User: The target is a universal stress protein from Latilactobacillus.

Target sequence: MADNYQRILVGLDGSTIAQQAFEEAVAVAKRNRAALFIASIVPDNEYASVAVGASMQMIDAETAEAEKRVHEATRYAEEHGVTKVVPIVRVADPRRALAETLPVDYHIDLIMLGITGKGVIQRLLVGSVAQYVSRHATTNVMLVKQRTLQEPVATEEK

Starting minibinder: MMEDKFFEIVEKSKKKLKKLVINPVFWFDPLEDPPPLYVYFKGKKGKLKRVDIGDLSGSLDEIEKKLFKKVRKAKKEIEEEEQ

Modelled complex:
């Protein structure tokens, strides 16, 4: 069967693992001459425990950071040979957006994510977004694991 | 179709736009009809400016003219904001 991934969605949340997934998505998109949809989702349910005014300021700040992140990622993708890039920022539930809403709206045929998200560094965990997307997406999903090659550098040559 | 027109305007305009502003990135929202077109670029001090170009209706030449007019105006605005 020929490689048929032509519309690739990758999620970015600011984590090192998401950045690794994004760089792999760029490589896949370049190889396949695919359109790359770069999405950063600002969670809309993280402000419930704060005052309304503070909640709005936090969402605005997170949206600005997401816009910067996606802007930089788009430049990276273009510099690395991806010619069809679509930046996306949404205030929504990341689980449903990445598993259901965005794949339907953009006709995605591959979803790429880091296996964990922001703030999670233990390799024993699969993040809630990755779990949800793997279970509920009808589109093929690739989960990118954190590389372990860097930590052995400190061991040695003995 | 509409995203094809988005990619066409990017291909037509991006190189010229790079000569005018720092790090331009094109953006559109396909959930609206007609989809709005945006351009983001950086000011000299790193502030990110968003420019609403309008929609993707009309010819590529018409869209490009509107794009450059609005981006030149926004460039002046961000220069004043960073003073």
């Amino acid at each position: 069967m020929a490689d048929n991934y032509q519309r690739i969605l990758v999620g970015l949340d600011g984590s090192t693992i998401a950045q690794q997934a994004f760089e792999e998505a760029v490589a896949v998109a370049k190889r396949n001459r695919a359109a790359l949809f770069i999405a950063s989702i600002v969670p809309d349910n993280e402000y419930a425990s704060v005052a309304v005014g503070a909640s709005m300021q936090m969402i605005d700040a997170e949206t600005a950071e997401a816009e910067k992140r996606v802007h930089e990622a788009t430049r990276y993708a273009e510099e690395h040979g991806v010619t069809k890039v679509v930046p996306i920022v949404r205030v929504a539930d990341p689980r449903r957006a990445l598993a259901e809403t965005l794949p339907v709206d953009y006709h995605i045929d591959l979803i790429m994510l880091g296996i964990t998200g922001k703030g999670v560094i233990q390799r024993l965990l699969v993040g809630s977004v990755a779990q949800y997307v793997s279970r509920h997406a009808t589109t093929n999903v690739m989960l990118v694991k954190q590389r372990t090659l860097q930590e052995p550098v400190a061991t040695e040559e003995k | 179709m509409m995203e094809d027109k988005f990619f066409e305007i990017v291909e037509k305009s991006k190189k010229k736009l790079k000569k005018l502003v720092i790090n331009p990135v094109f953006w559109f929202d396909p959930l609206e009809d007609p989809p709005p077109l945006y351009v983001y670029f950086k000011g000299k001090k790193g502030k990110l400016k968003r420019v609403d170009i309008g929609d993707l209706s009309g010819s590529l030449d018409e869209i490009e003219k509107k794009l450059f007019k609005k981006v030149r105006k926004a460039k002046k605005e961000i220069e004043e904001e960073e003073q």

Every structure here is modelled, and every binding effect is a prediction rather than a measurement.

The first candidate changes V to N at position 25, in the binder's first strand, where valine rests against target H71, T74 and R75. Does that hurt or help?

Reply: It hurts predicted binding badly, so the starting design remains the incumbent. No reliable bound arrangement emerges, probably because polar asparagine is costly to bury where valine fits.

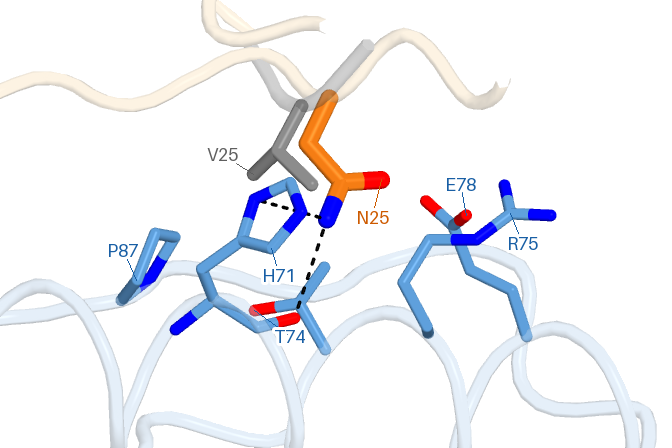
V to N at position 25, with the old side chain gray, the new one orange, and target H71, T74, R75, E78 and P87 blue. Throughout, dashed lines are the polar contacts of just the one model drawn; the discussion ignores those that don't recur across predictions.

User: Binder S13, in the first helix, has no steady target contact. Does S to N at position 13 make a better binder than the incumbent?

Reply: Yes, it is predicted to be far better, and it becomes the incumbent. N13 makes no lasting contact either, so the contacts don't explain the gain.

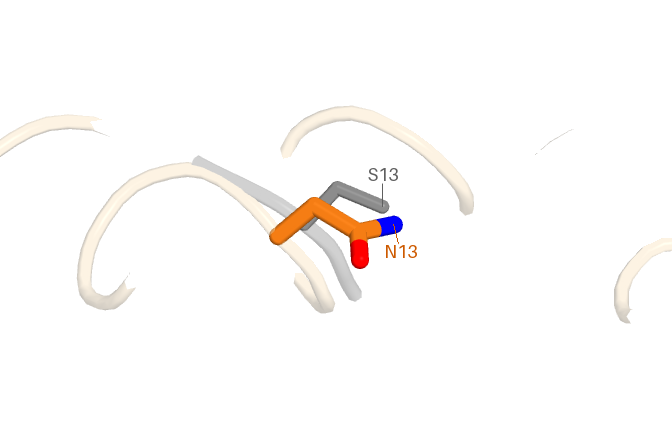
S to N at position 13, with no target residue near enough to show.

User: Next come L to S at position 31 and I to V at position 78. The binder's loop residue L31 touches target D105 and Y106, while its I78, in the second helix, has no steady partner on the target. Do these affect binding?

Reply: They seem to: predicted binding weakens sharply, and the incumbent stays. The candidate cannot be placed with confidence. Serine may be too small and polar to replace leucine's packing, though neither substitution is isolated.

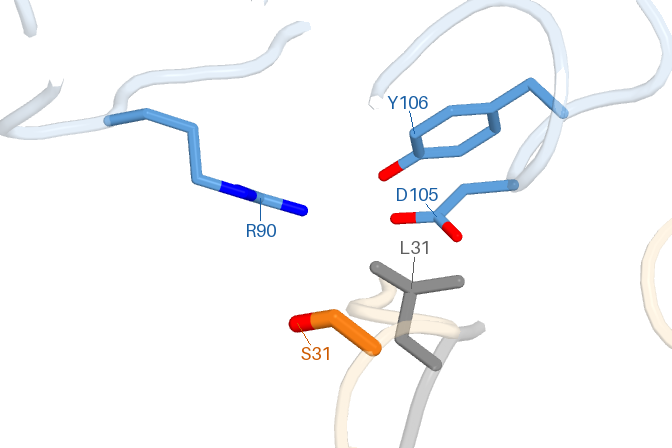
L to S at position 31, beside target R90, D105 and Y106.

User: Take K to R at position 12 with Y to L at position 40. Binder K12 has no regular target contact; Y40, in the second strand, lies against target E67 and hydrogen-bonds to it. Is this candidate predicted to bind more strongly?

Reply: No, it appears to bind much more weakly and is set aside. Leucine has no hydroxyl for that hydrogen bond and only grazes target E67 and H71, while binder R50 gains a salt bridge to E67. These contacts don't establish which substitution is responsible.

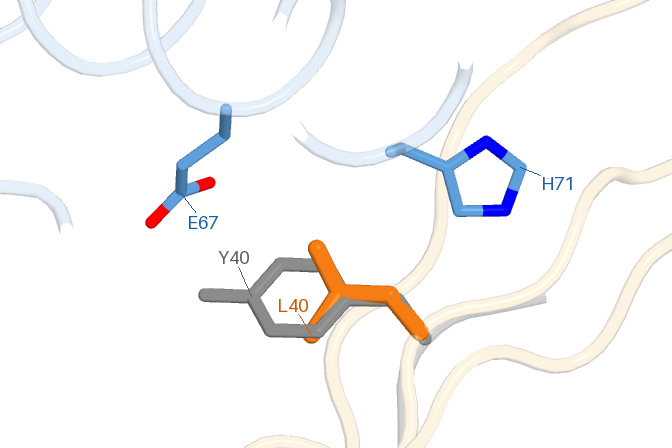
Y to L at position 40, near target E67 and H71.

User: Binder F7 sits against target K84 and V86, and binder W27 spans target E67, V70, P87, I88 and V89. Does F to D at position 7 with W to M at position 27 hurt or help?

Reply: It hurts greatly in the prediction, leaving the incumbent in place. No dependable complex forms. Removing both aromatic side chains probably strips away hydrophobic packing, though their shares can't be separated.

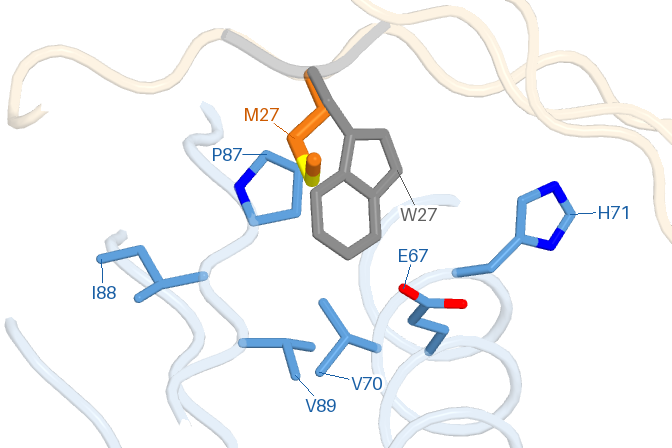
W to M at position 27, overlaid on the earlier design's pose, with target E67, V70, H71, P87, I88 and V89.

User: Binder F28, in the first strand, leans on target V86. Is F to M at position 28 an improvement on the incumbent?

Reply: No, it is predicted to be a far poorer binder and is dropped. M28 only brushes target P87 and Y106, although binder M1 now reaches target H107 and binder F7 meets target A35. The rigid ring may support the strand better than flexible methionine does.

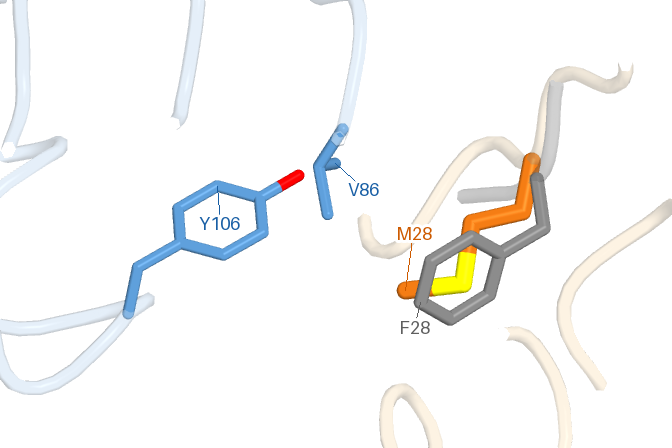
F to M at position 28, with target V86 and Y106.

User: Tell me whether W to D at position 27 affects binding. It replaces the tryptophan covering target E67, V70 and P87 through V89.

Reply: It seems to: computed binding falls steeply, so the incumbent holds. The binder finds no convincing position. A short, charged aspartate probably cannot cover this largely nonpolar patch, and target E67 may repel it.

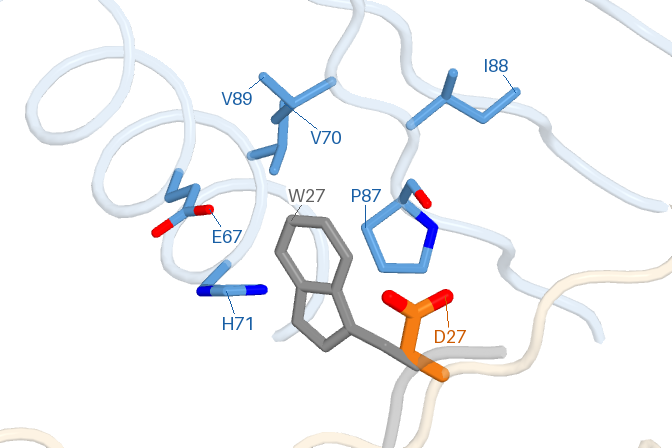
W to D at position 27, among target E67, V70, H71, P87, I88 and V89.

User: Binder L31 contacts target D105 and Y106, and L48, in the binder's third strand, meets target K68 and H71. Is L to I at position 31 with L to K at position 48 predicted to bind more strongly?

Reply: No, it appears far weaker, and neither substitution is kept. Its placement is uncertain. Lysine could repel target K68, and isoleucine's branching could disturb the loop's fit; either or both may matter.

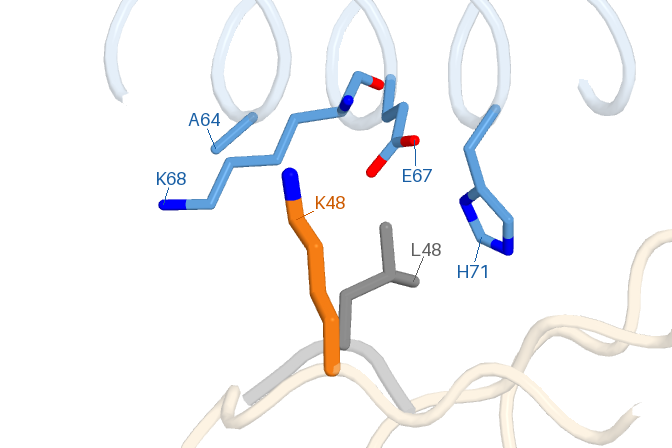
L to K at position 48, overlaid on the earlier design's pose, with target A64, E67, K68 and H71.

User: Now consider V to T at position 25, W to L at position 27 and I to L at position 78. Binder V25 touches target H71, T74 and R75, binder W27 covers the patch around target V70 and P87, and I78 has no steady target contact. Do they hurt or help?

Reply: They hurt predicted binding severely, and the incumbent stands. No trustworthy complex emerges. Threonine adds polarity and leucine offers less surface than tryptophan, which plausibly loosens the first strand's hold, but the effects are entangled.

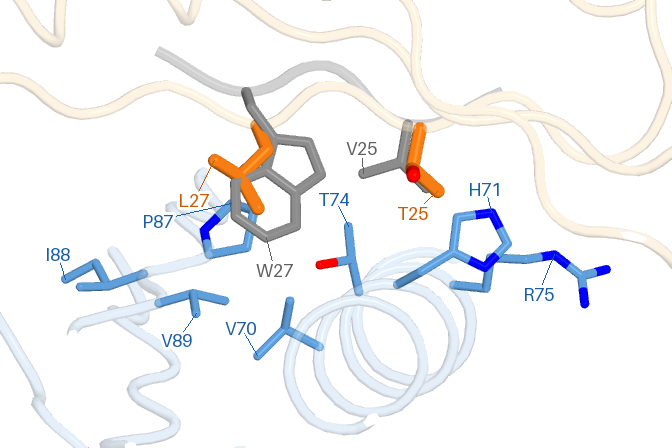
W to L at position 27 and V to T at position 25, with target V70, H71, T74, R75 and P87 through V89.

User: Binder E3 forms a salt bridge with target R7, binder F7 touches target K84 and V86, and binder Y40 hydrogen-bonds to target E67. Do E to D at position 3, F to N at position 7 and Y to H at position 40 make a better binder?

Reply: No, the predicted binder is much poorer, so the incumbent continues. There is no reliable docking arrangement. Aspartate's shorter reach and the loss of phenylalanine's packing are possible causes, neither tested alone.

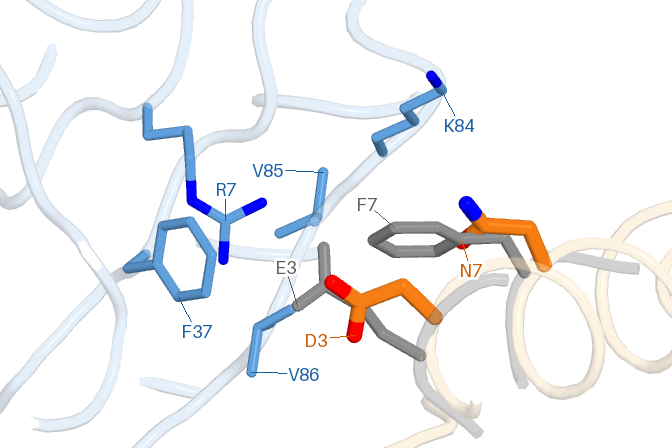
E to D at position 3 and F to N at position 7, overlaid on the earlier design's pose, with target R7, F37, K84, V85 and V86.

User: Do L to F at position 37, Y to L at position 40 and K to E at position 42 affect binding? Binder L37 has no steady target contact, Y40 bonds to target E67, and K42 touches target H71 and forms a salt bridge with target E72.

Reply: They seem to: predicted binding improves, and all three enter the incumbent. Binder E42 hydrogen-bonds to target H71, which L40 just skims, while binder F37 makes no lasting contact. Binder F7 gains target A35, and F28 loses its packing against target V86.

Glutamate may suit the histidine's surroundings, but it can't take sole credit. L40 also appears in a much weaker candidate, so the accompanying substitutions seem to matter.

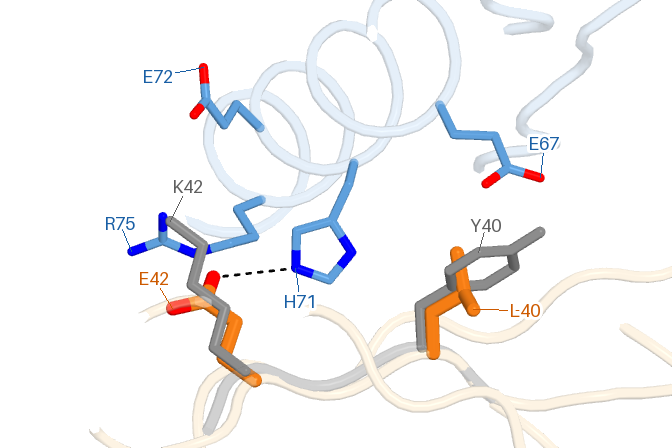
K to E at position 42 and Y to L at position 40, with target E67, H71, E72 and R75.

User: Binder N23 has a backbone hydrogen bond with target H71, and both touches and hydrogen-bonds to target R75. Binder L31 meets target D105 and Y106, and E42 bonds to target H71. Is stronger binding predicted with N to V at position 23, L to F at position 31 and E to L at position 42?

Reply: No, binding appears far weaker, and the incumbent is unchanged. The model cannot settle on a complex. Valine and leucine can't make side-chain hydrogen bonds, and phenylalanine may crowd the loop; any of these could contribute.

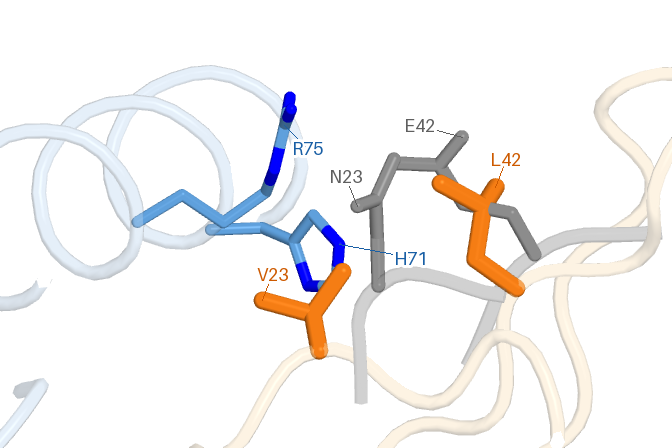
N to V at position 23 and E to L at position 42, overlaid on the earlier design's pose, with target H71 and R75.

User: Binder F28 now only grazes target V86, E42 bonds to target H71, and L48 lies against target K68 and H71. Do F to H at position 28, E to N at position 42 and L to F at position 48 hurt or help?

Reply: They hurt modelled binding heavily and are discarded. With no credible bound structure, the cause is unclear, though two of them could disturb the fit around target H71.

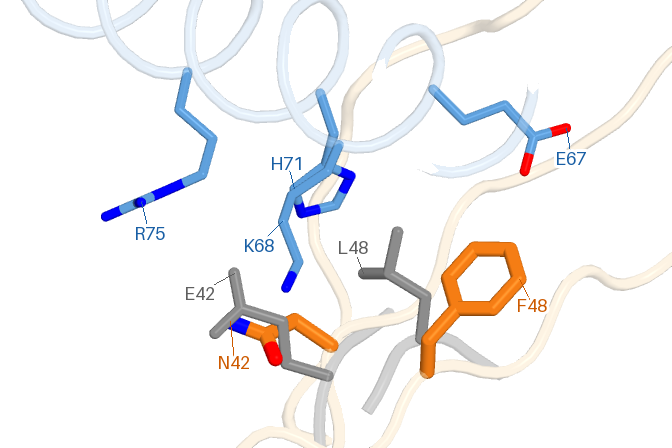
L to F at position 48 and E to N at position 42, overlaid on the earlier design's pose, with target E67, K68, H71 and R75.

User: Neither binder P36, in the second strand, nor I78 steadily touches the target. Does P to A at position 36 with I to V at position 78 beat the incumbent?

Reply: Yes, it is predicted to be the better binder and takes over. Neither new residue holds a target contact, but binder M2 now rests on target Y106. An adjustment within the binder's fold is possible, though the contacts don't show how the gain arises.

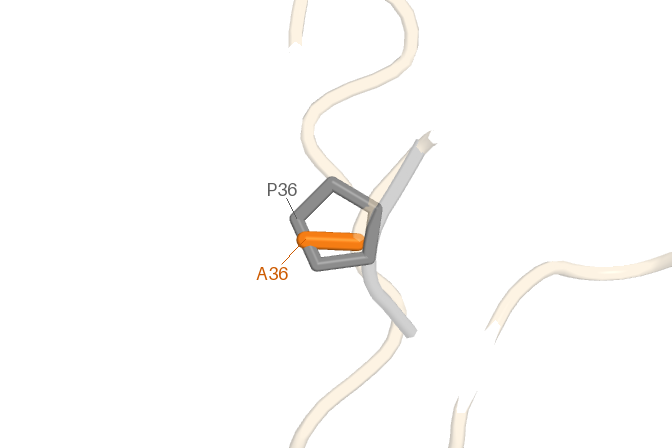
P to A at position 36, with no target residue near enough to show.

User: Binder K14 and D29 form salt bridges with target E78 and R90, respectively, and binder P30 touches target Y106. Do K to S at position 14, D to A at position 29 and P to N at position 30 affect binding?

Reply: They seem to: predicted binding weakens greatly, and the incumbent stays. No well-defined complex results, perhaps because two charge pairs and proline's loop rigidity disappear together.

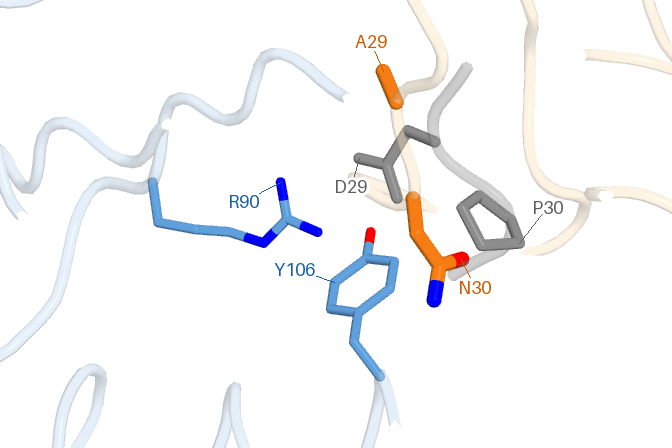
P to N at position 30 and D to A at position 29, overlaid on the earlier design's pose, with target R90 and Y106.

User: Which design is best overall, and what does this target want?

Reply: The best design is: MMEDKFFEIVEKNKKKLKKLVINPVFWFDPLEDPPAFYVLFEGKKGKLKRVDIGDLSGSLDEIEKKLFKKVRKAKKEVEEEEQ

It carries N13, A36, F37, L40, E42 and V78, and is predicted to bind far better than the start, with a confidently modelled interface.

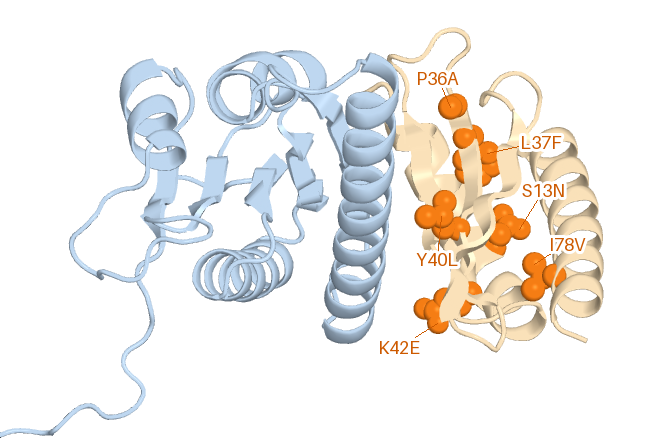
The final complex, with the target pale blue, the binder pale orange, and side chains that differ from the start as orange spheres.

The predictions favor a binder strand with small, nonpolar V25 against target H71, T74 and R75, and large, aromatic W27 over target V70 and P87 through V89. They also favor keeping F28, despite its light contact. Around target H71, the preferred binder supplies hydrogen bonds from N23 and E42 and aliphatic packing from L48.

Further out, it keeps nonpolar F7 by target V86, P30 on target Y106 and L31 on target D105, while its E3, K14 and D29 pair with target R7, E78 and R90. Support for these residues, and for N23, E42 and L48, comes only from contacts and combined substitutions. The predictions argue most directly against asparagine at binder position 25, aspartate at 27 and methionine at 28.